# Shaping a nanobody against a sea krait phospholipase

The target is basic phospholipase A2 PC17 from the sea krait Laticauda laticaudata. The binding site spans its N-terminal helix, a neighbouring hydrophobic pocket and the surrounding loops.

Target sequence: NLIQFTYLIECANKGRRTSFNYADYGCYCGIGGSGTPVDKLDRCCKTHDECYAQAEKKGCYPKLTMYNYYCGEGGPYCNSKTECQRFVCDCDVRAADCFARYPYNNKNYNINTSKRCK

Starting nanobody: QWQLVESGGGLVQAGGSLRLSCTASGFTISDAVVGWYRQTAGNEREWVAAIEDDGRTGYADSVKGRFTISRDNAKNTVYLQMNSLKPEDTAVYYCAAPLLYPGSTIPIGLYWGQGTPVTVSS

Here is the predicted structure of the unmutated complex.
């Protein structure tokens, strides 16, 4: 769920960035969901949005689904067993790892999405 | 200002029951995702249960069938009913709610309560 996602983001970033940094980034991170992603980090968010849409299509509830996860030295891991728990956890872990992998560009935080995300 | 306050912790014998409360101020609890977490000495906080704005619930495997999360909108409060308590349930219990921009799926932060300690004796 979204509370757990906050912890996964922090885990993958090793505490250097939190969910706040990604809550209004580019065209897809947090708010919005249209246009061409502004960078590779924004593409991580687009993929995550699509992953949640697929979960909903399967009858899962990605904002609600409580999963089991672990934060280890290599970052976050899923250890959930049901189909929905594992699918949603995988969505969140992949996004958290993706966020940590690509450069964060401060000028892409809080952009004018109505102008730039067409 | 958003606040969460836990209450209802205490000492209870194994096999007993306890109900924790999490009361919100500054926002309407029915509009939020609210979760319960617990922490033992020297360990990271672990999630226990959550309730979403539409009433859907989820539980950690370690508490399924024993714990029930519920919401009373009139009191702006989320409850954790803990039954069949075990010594390993001993922890400080915290409630938390994510802060979100409208329509967002990535929280801008979390509000935490101060915690309510629970001790389960054998």
């Amino acid at each position: 769920n979204l509370i757990q996602f906050t912890y996964l983001i922090e885990c993958a970033n090793k505490g250097r960035r939190t969910s706040f940094n990604y809550a209004d980034y580019g065209c897809y991170c947090g708010i919005g969901g249209s246009g061409t992603p502004v960078d590779k980090l924004d593409r991580c968010c687009k993929t995550h949005d699509e992953c949640y849409a697929q979960a909903e299509k399967k009858g899962c509830y990605p904002k609600l689904t409580m999963y089991n996860y672990y934060c280890g030295e290599g970052g976050p891991y899923c250890n959930s067993k049901t189909e929905c728990q594992r699918f949603v956890c995988d969505c969140d872990v992949r996004a958290a790892d993706c966020f940590a992998r690509y450069p964060y560009n401060n000028k892409n935080y809080n952009i004018n999405t109505s102008k730039r995300c067409k | 200002q958003w606040q969460l306050v836990e209450s209802g912790g205490g000492l209870v014998q194994a096999g007993g029951s306890l109900r924790l409360s999490c009361t919100a101020s500054g926002f309407t609890i029915s509009d939020a995702v609210v979760g319960w977490y617990r922490q033992t000495a020297g360990n990271e906080r672990e999630w226990v249960a959550a309730i979403e704005d539409d009433g859907r619930t989820g539980y950690a495997d370690s508490v399924k069938g024993r714990f029930t999360i519920s919401r009373d909108n009139a009191k702006n409060t989320v409850y954790l009913q803990m039954n069949s308590l075990k010594p390993e349930d001993t922890a400080v219990y915290y409630c938390a709610a994510p802060l979100l921009y409208p329509g967002s799926t990535i929280p801008i932060g979390l509000y935490w309560g101060q915690g309510t300690p629970v001790t389960v004796s054998s």

Residues are numbered sequentially along each chain, without an antibody numbering scheme. All structures and effects on binding described here come from a prediction model, not from laboratory tests.

## CDR2, CDR3 and the N-terminal helix

Following E52D/Y101R, the complex shows improved predicted binding over the starting design. In CDR2, the shorter D52 still rests on target L64. In CDR3, R101 keeps target D24 but gives up the tyrosine's contacts with A23 and I31. Neither replacement can take the credit alone, and both enter the running best.

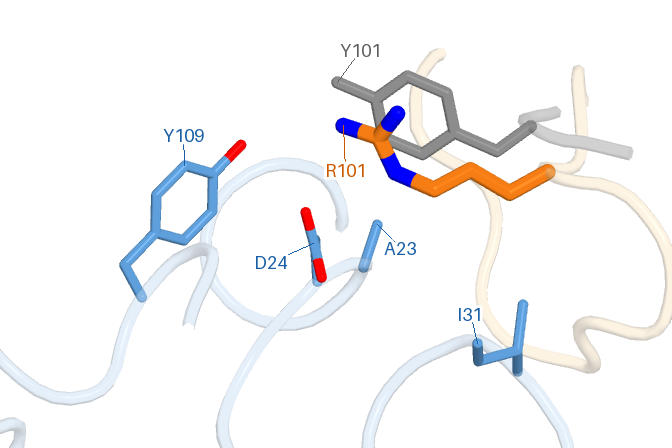
Y101R, with the old side chain in gray, the new one in orange and target A23, D24, I31 and Y109 in blue. These views use one predicted model apiece and draw its polar contacts as dashes; the text goes by what most predictions agree on, which may be fewer bonds.

The model estimates that P98A greatly boosts binding, so it is kept. This CDR3 proline touches target L2 and I3, whereas alanine touches only I3. Meanwhile, binder D54 gains a salt bridge to target K63, and binder R101 a hydrogen bond to the backbone of target A23. Removing the rigid ring may let the loop settle more comfortably.

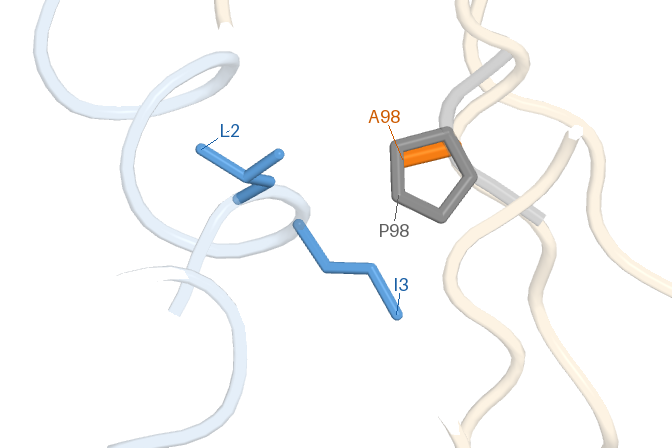
P98A beside target L2 and I3.

Following G103T/L110F, predicted binding is sharply reduced, and the variant is dropped. In CDR3, position 103 stays peripheral, while F110 adds target T6 to the leucine's contacts with I3 and Y7. Both polar links gained with P98A disappear, suggesting that the extra bulk shifts the binder.

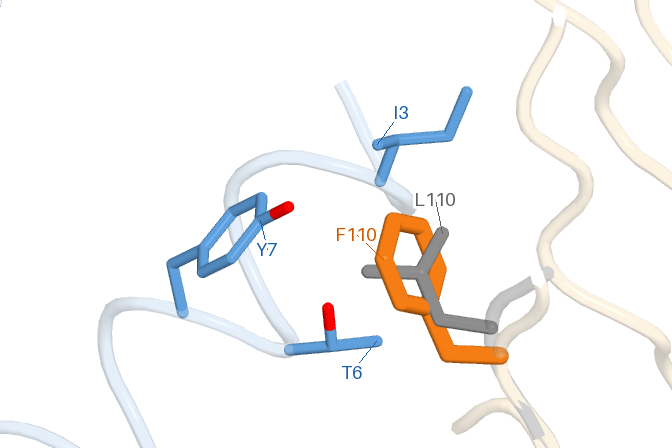
L110F with target I3, T6 and Y7.

If A50Y/I108F is made, binding is expected to be poorer than in the running best. Y50 in CDR2 reaches target N1, I3 and M66, hydrogen bonding to N1, but F108 in CDR3 loosens the contact with target A23. Binder I106 also loses target S19 and G30, so gains at one edge may cost fit at another.

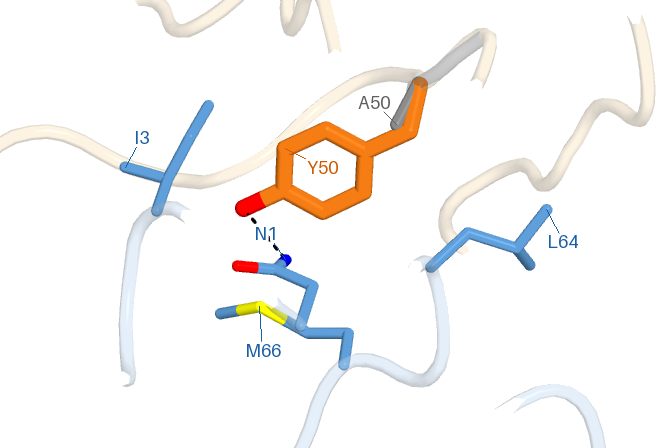
A50Y among target N1, I3, L64 and M66.

## The pocket and its surroundings

Following I108R, the modelled complex shows essentially unchanged binding, and isoleucine stays. It lies against target A23, whereas arginine only grazes S19, F20 and A23. Close packing here appears dispensable.

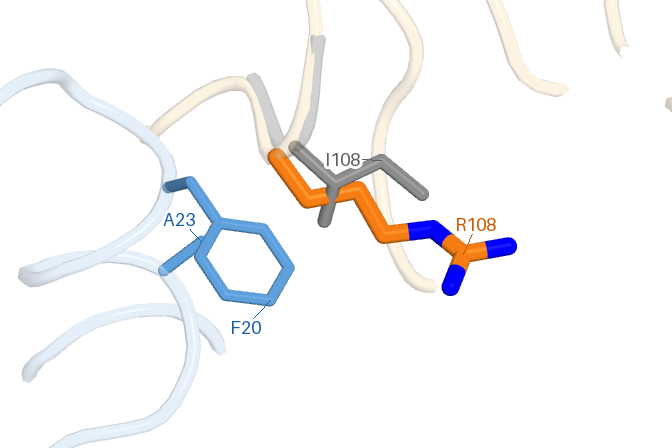
I108R near target F20 and A23.

The model estimates that A98V/P107L severely diminishes binding. In the running best, A98 touches target I3, while P107 sits on target L2 and T6 and makes a backbone hydrogen bond to S19. The variant cannot be placed reliably on the target, so its contacts offer no explanation.

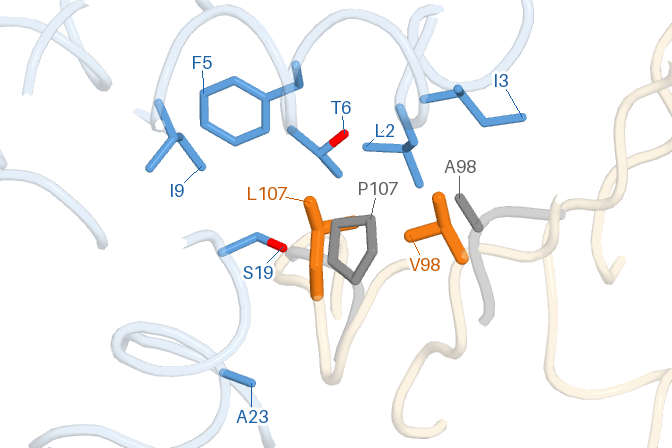
A98V and P107L with target residues including L2, I3, T6 and S19.

Following V33Y/D52I, computed binding is slightly reduced. In CDR1, valine touches only target L2, while tyrosine also reaches N1, I3, K63 and L64, hydrogen bonding to N1. I52 adds contact with target K63 but removes a negative charge beside it, and binder D54 loses its salt bridge. Poorer charge pairing may outweigh the added packing.

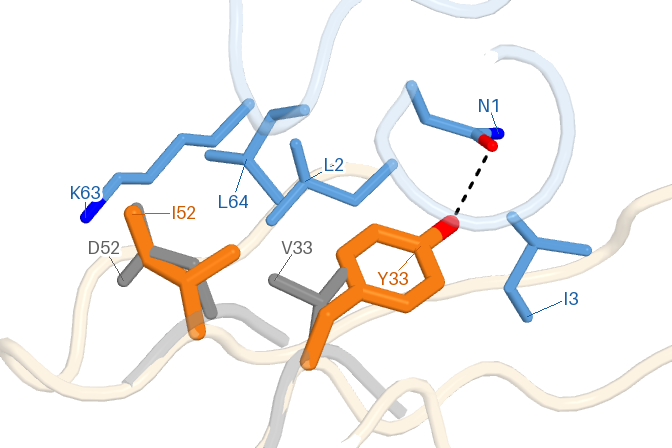
V33Y and D52I with target N1, L2, I3, K63 and L64.

With V34F/I106M, binding is expected to be much poorer. Position 34 in CDR1 hardly meets the target in either form. In the pocket, CDR3's M106 gains target F5 but loses the isoleucine's contacts with C29 and G30, and binder S104 loses its hydrogen bond to target G30. The cause could be a poorer pocket fit or strain from F34 within the nanobody.

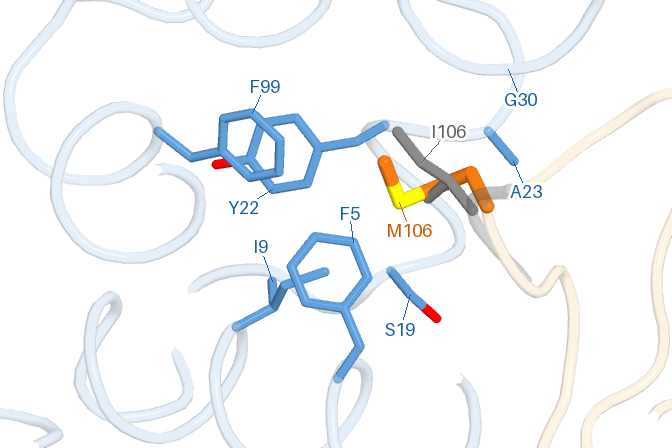
I106M among target F5, S19, Y22, A23, G30 and F99.

## The target's K63 loop and the pocket

Following G58L, the complex shows slightly improved predicted binding. Glycine in CDR2 scarcely reaches target L64, whereas leucine lies against both Y61 and L64, plausibly covering exposed hydrophobic surface. L58 joins the running best.

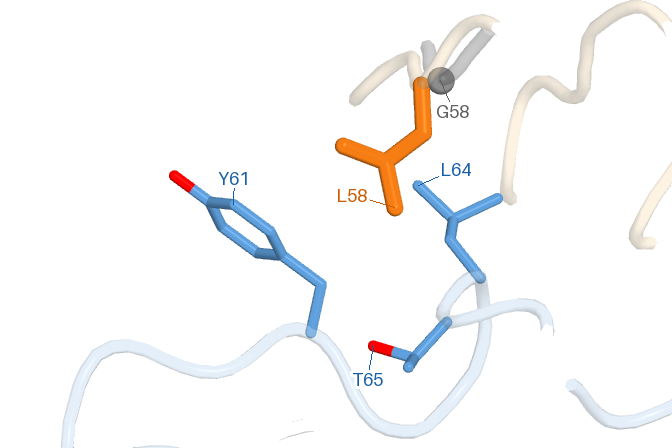
G58L beside target Y61, L64 and T65.

The model estimates that D52E probably diminishes binding, so aspartate remains. Both acids touch target K63 and L64, but with glutamate, binder D54 loses its bridge to K63 and binder R56 leaves target Y61. The charge is the same, so the extra length may be unsettling its neighbours.

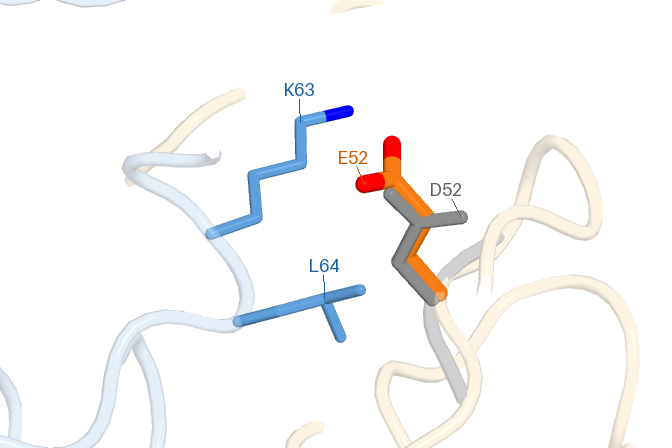
D52E beside target K63 and L64.

Following D54Y/I106Y, predicted binding is about the same, and the running best stands. Y54 forfeits the salt bridge to target K63. Y106 trades contacts with target S19 and Y22 for others in the pocket, including hydrogen bonds to H48, D49 and the C45 backbone. A gain may offset a loss, though neither is tested alone.

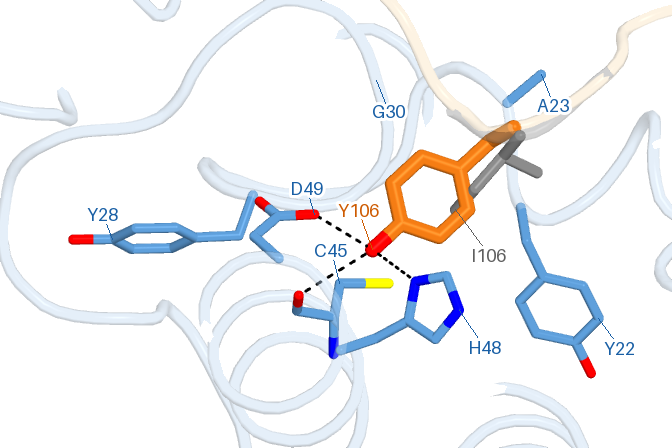
I106Y with target residues including Y22, C45, H48 and D49.

## The pocket rim and the CDR2 patch

If I108L is made, binding is expected to be comparable. Leucine keeps target A23 and adds F20, without evident benefit. This again suggests a tolerant position, and the replacement is not carried forward.

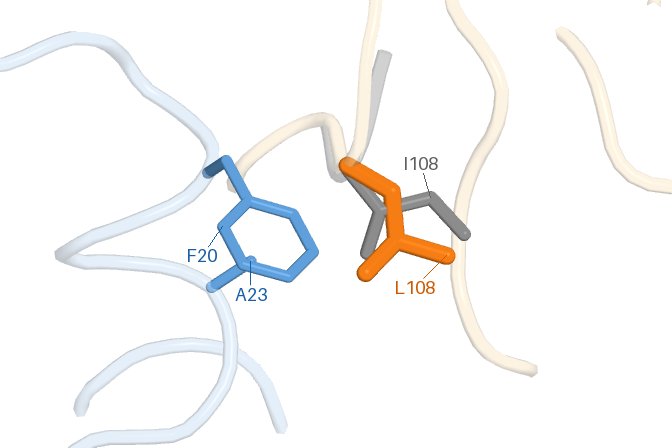
I108L next to target F20 and A23.

Following L58Y/R101W, the modelled complex shows impaired binding. Y58 keeps target L64 but exchanges Y61 for T65. W101 lies on target A23 and I31, losing the arginine's salt bridge to D24. Either loss could contribute, and both replacements are discarded.

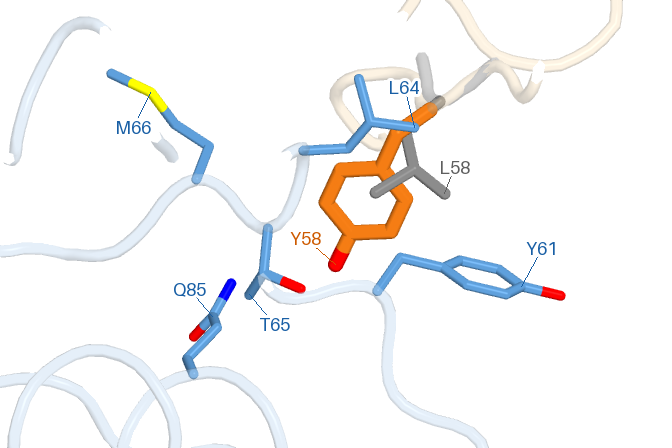
L58Y with target Y61, L64, T65 and M66.

The model estimates that A98P/R101Y, which restores two starting residues, greatly diminishes binding. P98 touches target L2 and I3, as alanine now does, but binder V33 shifts off L2 and framework W47 leaves target M66. Y101 exchanges the bridge to target D24 for contact with A23. Given the effect of P98A alone, proline is the likelier cause.

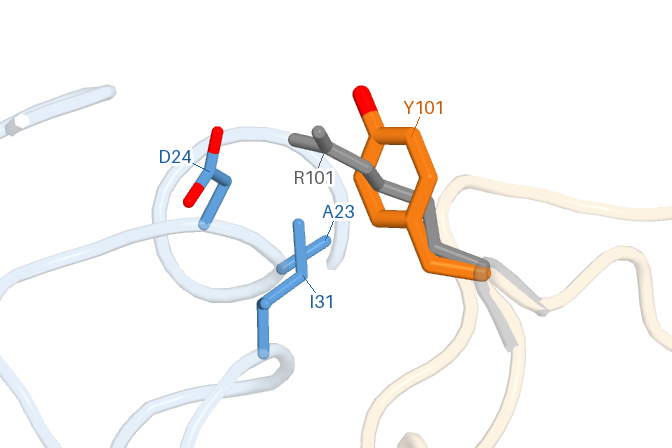
R101Y beside target A23, D24 and I31.

Following R101Y/I108R, predicted binding is enhanced, and the pair enters the running best. Y101 gives up the salt bridge but spreads across target A23, D24 and I31. R108 only skims target F20 and A23, where isoleucine rests on A23. Since I108R alone is neutral in an earlier background, the tyrosine may supply the gain, although a joint effect remains possible.

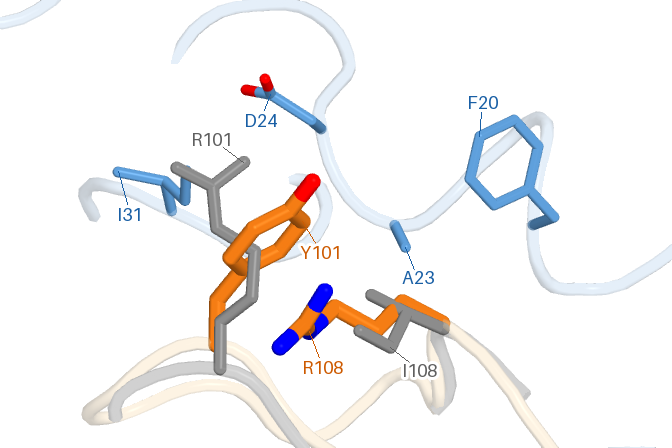
R101Y and I108R with target F20, A23, D24 and I31.

If D52E/R108L is made, binding is expected to be poorer. L108 stays as loosely engaged as arginine. E52 keeps target K63 and L64, but binder D54 again loses its salt bridge, echoing the probable penalty of D52E alone.

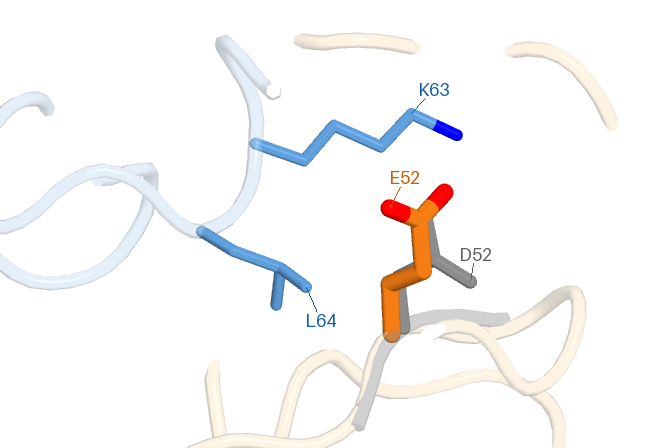
D52E with target K63 and L64.

## The whole interface

The best design carries E52D/G58L/P98A/I108R and is predicted to bind far better than the start, with a confidently modelled interface.

Final sequence: QWQLVESGGGLVQAGGSLRLSCTASGFTISDAVVGWYRQTAGNEREWVAAIDDDGRTLYADSVKGRFTISRDNAKNTVYLQMNSLKPEDTAVYYCAAALLYPGSTIPRGLYWGQGTPVTVSS

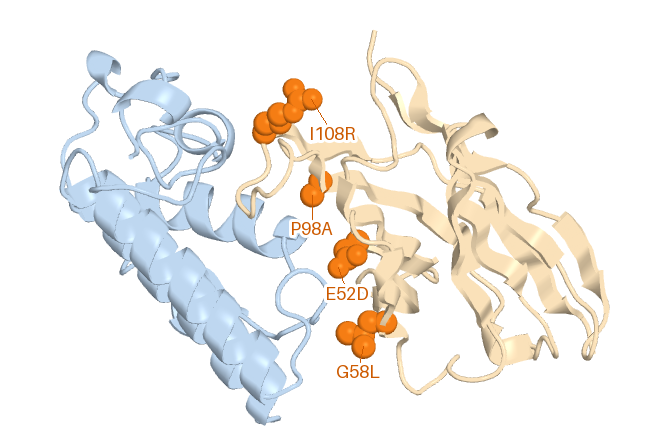
The final complex, with the target in pale blue, the binder in pale orange and side chains that differ from the start as orange spheres.

Along the target's N-terminal helix, the predictions favor hydrophobic cover from binder V33, Y37, L100, P107 and L110. The clearest preference is for a small alanine over proline at binder position 98. In the pocket, they favor retaining binder I106 against target Y22, A23, C29 and F99, with tyrosine a possible alternative. At the rim, they favor binder Y101 across target A23, D24 and I31, in combination with A98 and R108. Position 108 itself accepts isoleucine, leucine or arginine.

Around target K63, the predictions favor short acids: binder D52 lies against the lysine while D53 and D54 form salt bridges to it. Leucine at binder position 58 adds modest help against target L64.

The predictions argue against lengthening D52 or restoring P98. Pairs that add bulk at binder positions 33, 34, 50, 103, 107 or 110 also fare worse, though individual blame is unresolved. New contacts often fail to pay when they come at the expense of existing ones.